# Changing a nanobody's interface with a BolA-like protein

The starting design is a 114-residue nanobody that sits against strands and loops of a BolA-like protein, using all three CDRs and part of its framework.

Target: MLRACSRSVANGSLRSALQRCYSAAVQAETEAEKNIAAKIQAGLNAQSISVADTSGGCGAMYSIQVVSEEFKGMSIVKQHQLVTKLLKEQIAEWHGFQLVTKAP

Starting nanobody: QVQLQESGGGLVQAGGSLRLSCAASGSTFSIFSMGWYRQAPGKQREFVAISSGKGTKYAGSVKGRFTISRDNAKNTVYLQMNSLEPEDTAVYYCNVTKDFQWYWGQGTQVTVSA

This is the structural model for those sequences.
């Protein structure tokens, strides 16, 4: 078993390839949005995560989108439960949020 | 599943006041929050105010001039808009959050003339 970064032939080209192999596409701008995305990423194998504060930066309302292979074969309710369990502490502080979950 | 009926928009001179209402009907148990967004011509929809079990929040541009309130018995949210300015001209949309979904009203036009 070889680690992705344990071999390098040409530093620039190999490191660029490894950066492109980093799988999750995360769209988050503020530190709060990035923190939320990191919690999802730590608890779920996600191919894409999008987090946006929709309350003008007040941290009151969020729109979240998660694409994950782990959602395959799950009902929408189970998919939402996986994500909301990861964000239990954060959600308790929000006034509301939208959550979209999809399988790739 | 949730139907929203907005009212109270209209034309008003700068410095004036309007009160918007939005009544939610249908399956209204487990509504988490009710609030207001607005969209001016040629601009993106922007946050105005939200009311939930955690209290209220306001966009900076309206804080001190607008007041959100809620009548839980009627599932109705209100936006009292005082000291209106021409820059407040927009279509105002009611928003409800229920079961991780957003519901939107059709919008009510507010026009503030100089």
């Amino acid at each position: 078993m070889l680690r992705a970064c344990s071999r390098s032939v040409a530093n620039g080209s190999l490191r660029s390839a490894l950066q492109r192999c980093y799988s999750a596409a995360v769209q988050a701008e503020t530190e709060a949005e990035k923190n939320i995305a990191a919690k999802i990423q730590a608890g779920l194998n996600a191919q894409s995560i999008s987090v946006a504060d929709t309350s003008g930066g007040c941290g009151a309302m969020y729109s979240i989108q998660v694409v994950s292979e782990e959602f395959k074969g799950m009902s929408i309710v189970k998919q939402h439960q996986l994500v909301t369990k990861l964000l239990k502490e954060q959600i308790a502080e929000w006034h509301g949020f939208q959550l979209v979950t999809k399988a790739p | 599943q949730v139907q929203l009926q907005e009212s109270g928009g209209g034309l008003v001179q700068a410095g004036g006041s309007l009160r918007l209402s939005c009544a939610a009907s249908g399956s209204t148990f487990s509504i988490f929050s009710m609030g207001w967004y607005r969209q001016a011509p040629g601009k993106q929809r922007e946050f105005v105010a939200i009311s939930s079990g955690k209290g209220t929040k306001y966009a900076g541009s309206v804080k001190g001039r607008f007041t959100i309130s809620r009548d839980n018995a009627k599932n109705t949210v209100y936006l009292q808009m005082n000291s209106l300015e021409p820059e407040d001209t927009a279509v105002y949309y009611c928003n409800v959050t229920k079961d991780f979904q957003w519901y939107w009203g059709q919008g009510t036009q507010v026009t503030v003339s100089a």

Numbering is sequential along each chain, with no antibody scheme applied. The binder's CDR2 gathers around target His95 and its neighbours, while CDR1's Ser33 hydrogen-bonds to that histidine's backbone. In CDR3, Phe100 and Trp102 lie against the target's strands. Framework residues Tyr37 and Phe47 meet target Thr54 and Ser55, respectively.

All structures and shifts in binding here are computed, and none has been checked by measurement. Each candidate makes one change to the parent, meaning the best nanobody so far.

## 1. p.Ser52Pro

Binder Ser52, in CDR2, rests against target His95 and hydrogen-bonds to it. Versus the parent, p.Ser52Pro is predicted to bind far worse and is dropped. No reliable pose emerges. Proline removes the hydroxyl and constrains the backbone, and either could be responsible.

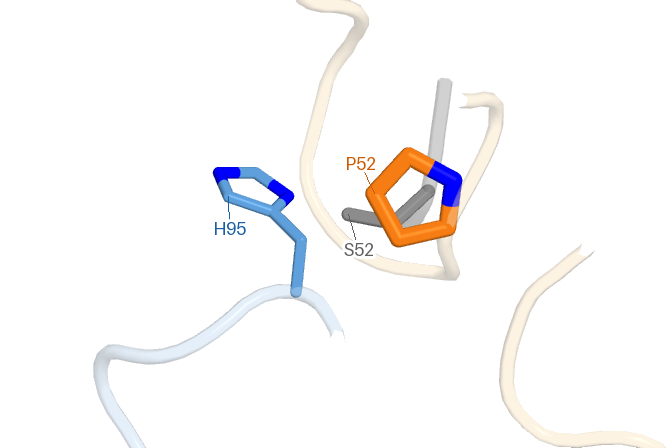
The p.Ser52Pro change beside target His95, with the old side chain gray, the new one orange and the target blue. These views use one predicted model apiece and draw its polar contacts as dashes; only those that persist from model to model count as bonds in the text.

## 2. p.Ser52Ala

The same serine, partner to target His95, now becomes alanine. Predicted binding with p.Ser52Ala worsens sharply, so serine stays. Again the nanobody cannot be placed with confidence. Alanine lacks proline's backbone constraint, which points to the missing hydroxyl as the shared problem.

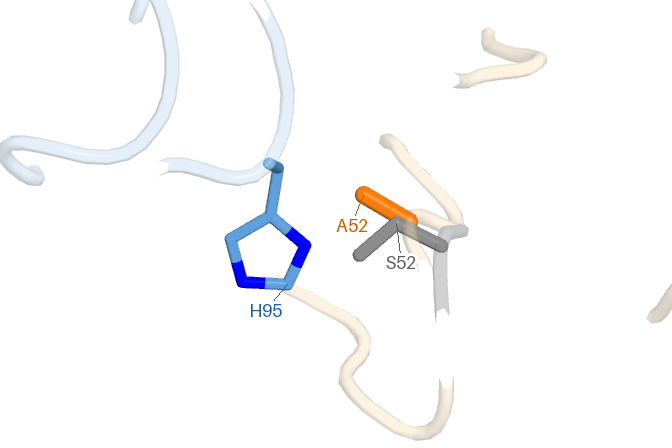
The p.Ser52Ala change laid onto the parent's pose, with target His95.

## 3. p.Ile50Phe

Binder Ile50, in CDR2, nestles against target Met61 and His95. For p.Ile50Phe, modelled binding deteriorates greatly relative to the parent, which is retained. There is no dependable complex to inspect, but a rigid aromatic ring may be too bulky here.

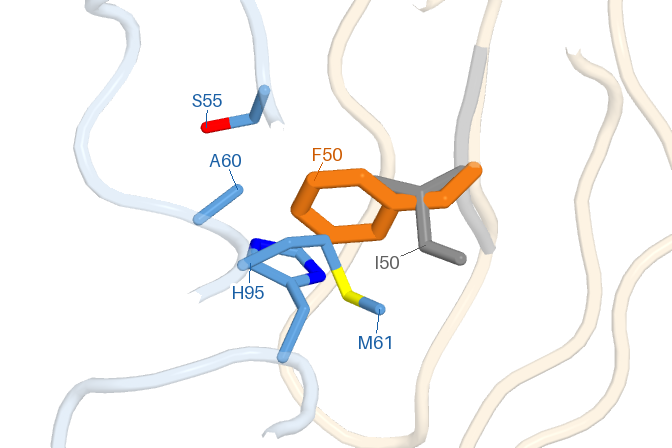
The p.Ile50Phe change laid onto the parent's pose, with target Ser55, Ala60, Met61 and His95.

## 4. p.Gly55Leu

Binder Gly55, also in CDR2, only grazes target His95. The predicted effect of p.Gly55Leu, judged against the parent, is a large reduction in binding, so glycine stays. The pose is uncertain. Leucine might crowd the interface, or the loop might need backbone angles that glycine adopts most easily.

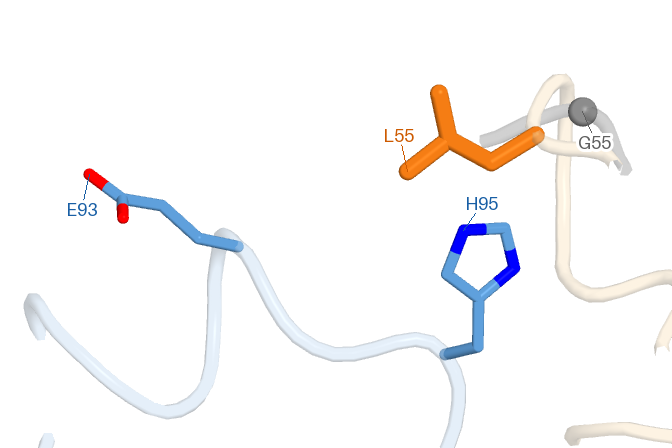
The p.Gly55Leu change laid onto the parent's pose, with target Glu93 and His95.

## 5. p.Phe32Ile

Binder Phe32, in CDR1, makes marginal contact with target His95. Per the model, p.Phe32Ile probably boosts affinity greatly, and this candidate becomes the parent.

Isoleucine touches that histidine just as lightly. Elsewhere, binder Tyr37 gains a hydrogen bond to target Thr54, while binder Ser33 loses its bond to the backbone of target His95. The smaller side chain may let the nanobody settle differently, but these contacts do not explain so large a gain.

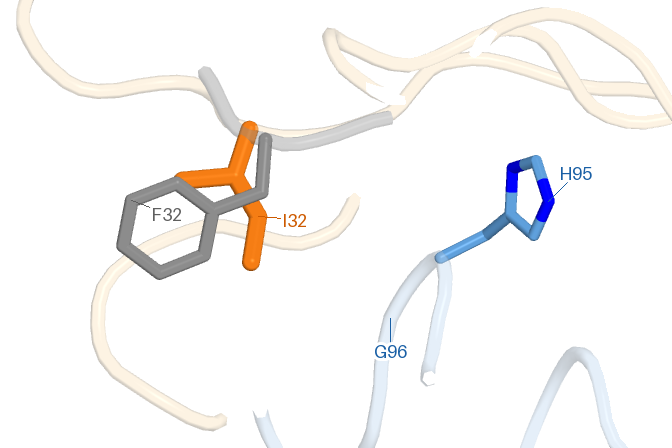
The p.Phe32Ile change, with target His95 and Gly96.

## 6. p.Ile32Pro

The binder's new Ile32 skims target His95. Versus the parent, p.Ile32Pro is expected to bind much worse, so isoleucine carries forward.

Proline makes no lasting target contact. Binder Phe100 picks up packing against target Leu99, but binder Tyr37 loses its new hydrogen bond, and binder Trp102 loses contact with target Tyr62 and Phe97. Proline may distort CDR1 enough to disturb the rest of the interface.

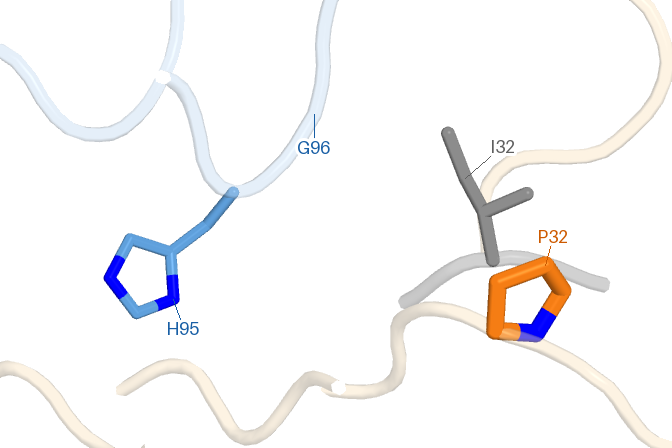
The p.Ile32Pro change, with target His95 and Gly96.

## 7. p.Phe100Glu

Binder Phe100, in CDR3, lies against target His80, Thr84 and Phe97 and shares a backbone-to-backbone hydrogen bond with target Leu99. Computed binding with p.Phe100Glu improves, making this the new parent.

Glutamate keeps that bond and contacts target Phe97 and Leu99, giving up the helix residues His80 and Thr84. The ring thus seems dispensable. Glutamate's methylenes may supply enough packing while its charged tip stays hydrated, though the contacts leave the gain unexplained.

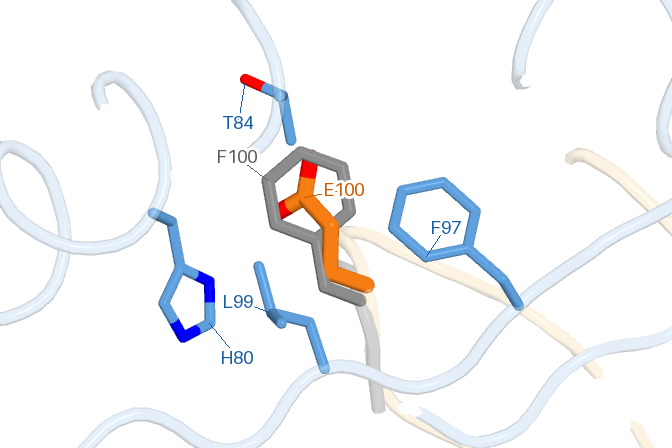
The p.Phe100Glu change, with target His80, Thr84, Phe97 and Leu99.

## 8. p.Trp102Gln

Binder Trp102, in CDR3, spreads across target Thr54, Met61, Tyr62, Ser63, Phe97 and Gln98. With p.Trp102Gln, predicted binding deteriorates severely relative to the parent, and the change is discarded.

Glutamine finds no stable partner. Binder Tyr37 also loses a hydrogen bond to target Thr54, and binder Thr97 leaves target Gly96. A flexible polar amide probably cannot replace a flat ring on this strand surface.

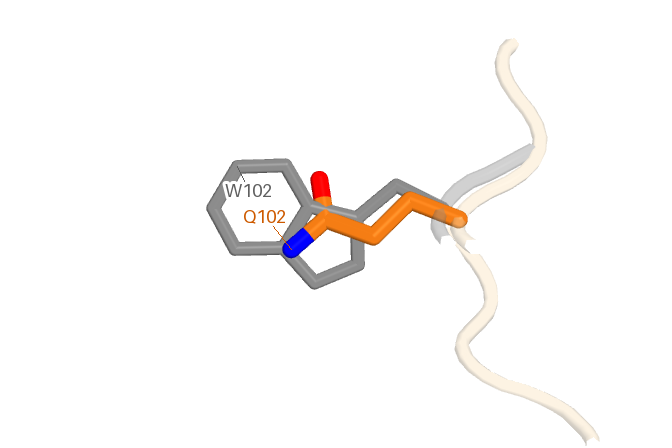
The p.Trp102Gln change with the parent laid onto the new pose, where no target residue is near enough to draw.

## 9. p.Lys54Tyr

Binder Lys54, in CDR2, runs along target Ala92, Glu93 and Trp94, hydrogen-bonding to the tryptophan's backbone. The computed effect of p.Lys54Tyr is a large reduction in binding from the parent, so lysine stays. No trustworthy pose results. Tyrosine presumably cannot match lysine's flexible reach, and it removes a positive charge near target Glu93.

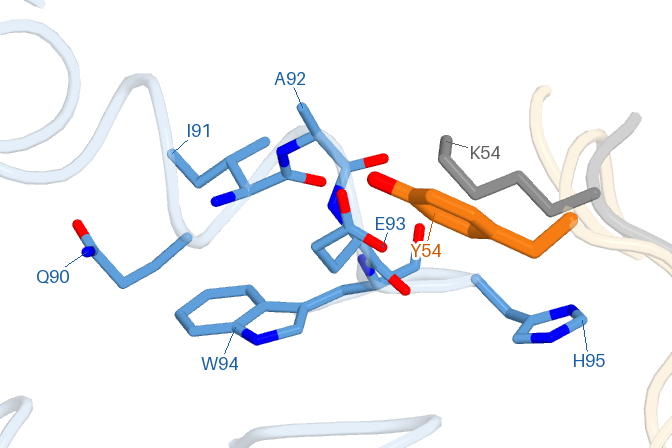
The p.Lys54Tyr change laid onto the parent's pose, with target Gln90 through His95.

## 10. p.Gly55Ala

Binder Gly55, at the fringe of target His95, now gains just a methyl group. Per the model, p.Gly55Ala probably lowers affinity greatly, and the parent stands. The binding arrangement is unresolved. Since even alanine is costly, leucine's bulk alone is unlikely to explain the earlier result.

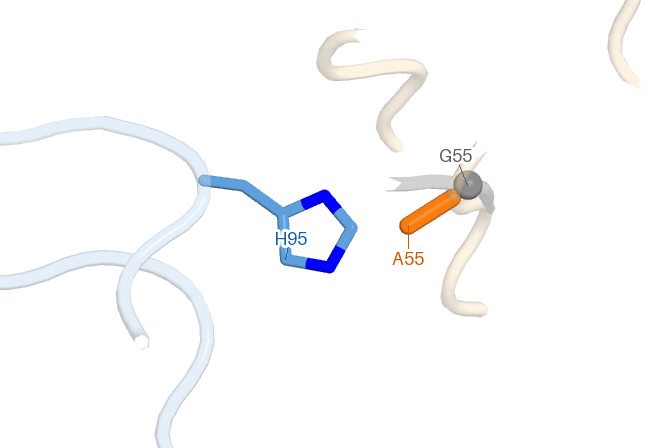
The p.Gly55Ala change laid onto the parent's pose, with target His95.

## 11. p.Gly55Asn

Here a polar residue replaces binder Gly55, which brushes target His95. Versus the parent, p.Gly55Asn is predicted to bind far worse and is set aside. It too lacks a convincing pose. Asparagine can often substitute for glycine in turns, so this site may demand unusual backbone freedom or have no room for a side chain.

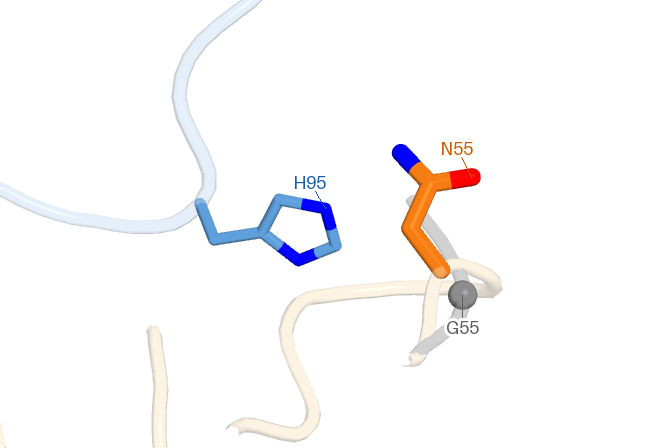
The p.Gly55Asn change laid onto the parent's pose, with target His95.

## 12. p.Trp102Phe

Binder Trp102 still covers target Thr54, Met61 through Ser63, Phe97 and Gln98. Modelled binding with p.Trp102Phe improves, and this candidate takes over as parent.

Phenylalanine covers a smaller patch, target Met61, Phe97 and Gln98, and its backbone hydrogen-bonds to that glutamine. Taken with p.Trp102Gln, this suggests that a ring matters and that a compact one lets the backbone approach more favorably.

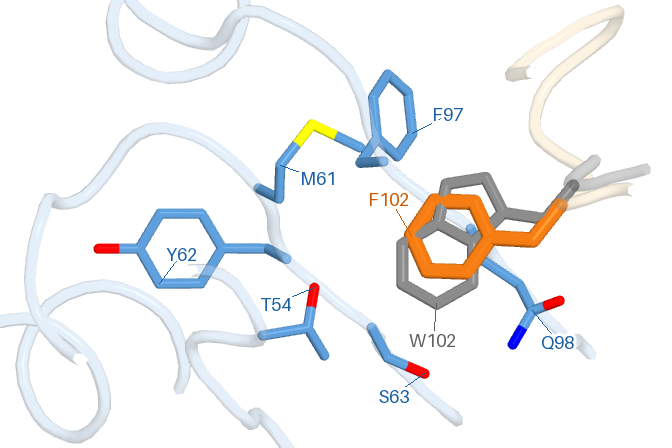
The p.Trp102Phe change, with target Thr54, Met61, Tyr62, Ser63, Phe97 and Gln98.

## 13. p.Thr97Leu

Binder Thr97, in CDR3, sits against target Gly96. For p.Thr97Leu, expected binding deteriorates sharply relative to the parent, so threonine remains.

Leucine reaches target Gly96 and Phe97, but the pose shifts. Binder Lys54 trades packing with target Ala92 for His95, binder Ile50 loses target His95, and binder Lys57 loses target Ala60. The longer side chain may act as a wedge that unseats CDR2.

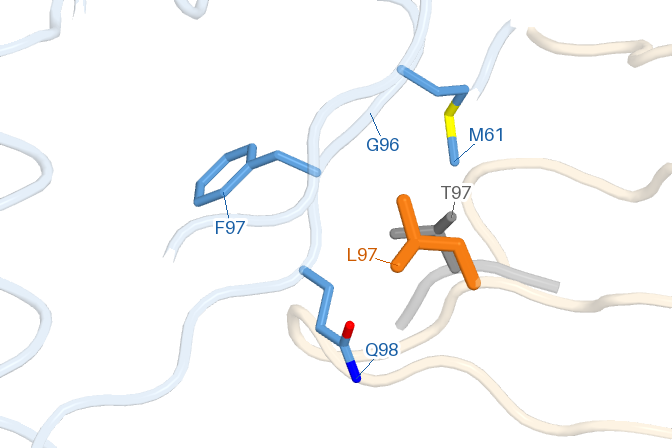
The p.Thr97Leu change, with target Met61, Gly96, Phe97 and Gln98.

## 14. p.Gly55Tyr

Binder Gly55, scarcely in contact with target His95, now becomes aromatic. Judged against the parent, the predicted effect of p.Gly55Tyr is a large reduction in binding, and glycine is kept. The model settles on no clear pose. Small, aliphatic, polar and aromatic replacements all fare alike, suggesting that the loss of glycine itself is the cause.

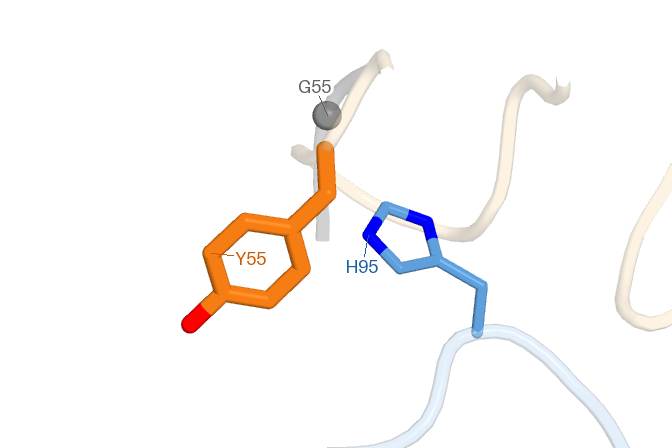
The p.Gly55Tyr change laid onto the parent's pose, with target His95.

## 15. p.Glu100Gly

In this parent, binder Glu100 leans on target Phe97 and bonds backbone to backbone with target Leu99. Per the model, p.Glu100Gly probably lowers affinity, so glutamate stays.

Glycine keeps the backbone bond but loses the packing, and binder Phe102 loses its hydrogen bond to target Gln98. A side chain here likely helps steady CDR3 against the strand.

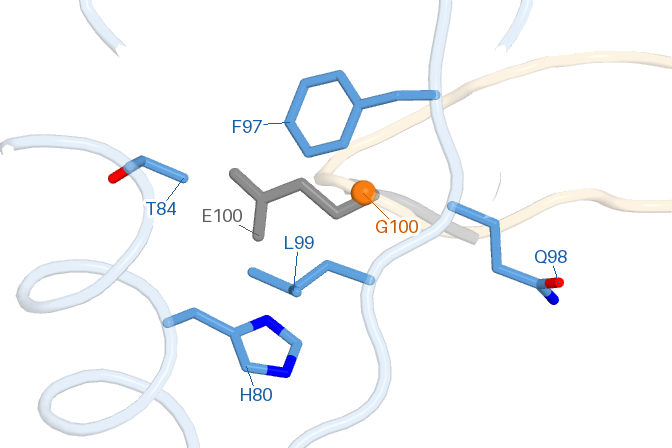
The p.Glu100Gly change, with target His80, Thr84, Phe97, Gln98 and Leu99.

## 16. p.Ile50Val

Binder Ile50, against target Met61 and His95, is shortened by one carbon. Versus the parent, p.Ile50Val is predicted to bind about equally well and is not adopted. Valine retains both contacts, while binder Lys57 exchanges target His95 for Cys58. The site seems to accept a smaller branched side chain much more readily than a ring.

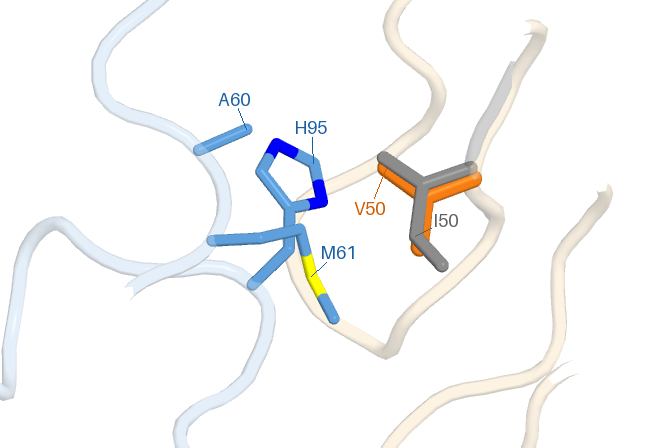
The p.Ile50Val change, with target Ala60, Met61 and His95.

## The resulting design and what the target favors

The best design carries p.Phe32Ile, p.Phe100Glu and p.Trp102Phe. It has a confidently modelled interface and is predicted to bind far better than the start.

Final nanobody: QVQLQESGGGLVQAGGSLRLSCAASGSTFSIISMGWYRQAPGKQREFVAISSGKGTKYAGSVKGRFTISRDNAKNTVYLQMNSLEPEDTAVYYCNVTKDEQFYWGQGTQVTVSA

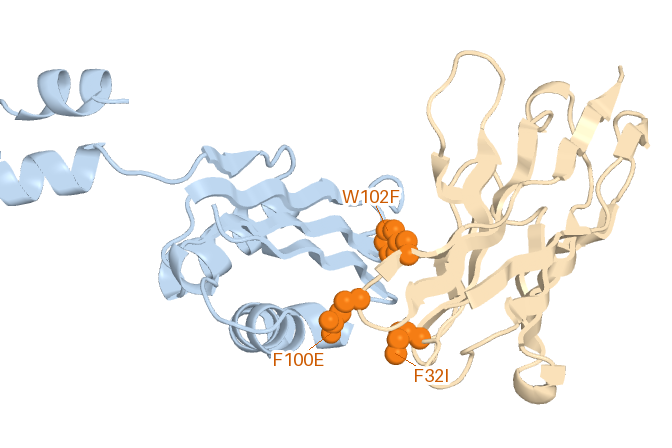
The whole final complex, with the target pale blue, the binder pale orange and the side chains that differ from the start as orange spheres.

Around target His95, the predictions favor preserving the binder's CDR2: a branched aliphatic residue at 50, serine's hydroxyl at 52, lysine at 54 and glycine at 55. In CDR1, they prefer isoleucine at 32 to phenylalanine or proline, despite its minimal contact.

Along target Gly96 through Leu99, they favor a CDR3 with compact threonine at 97, glutamate at 100 with its backbone paired to the strand, and an aromatic ring at 102, preferably phenylalanine.

The binder changes they disfavor are rings at 50 or 54, loss of the hydroxyl at 52, every replacement tried at 55, leucine at 97, glycine at 100 and glutamine at 102.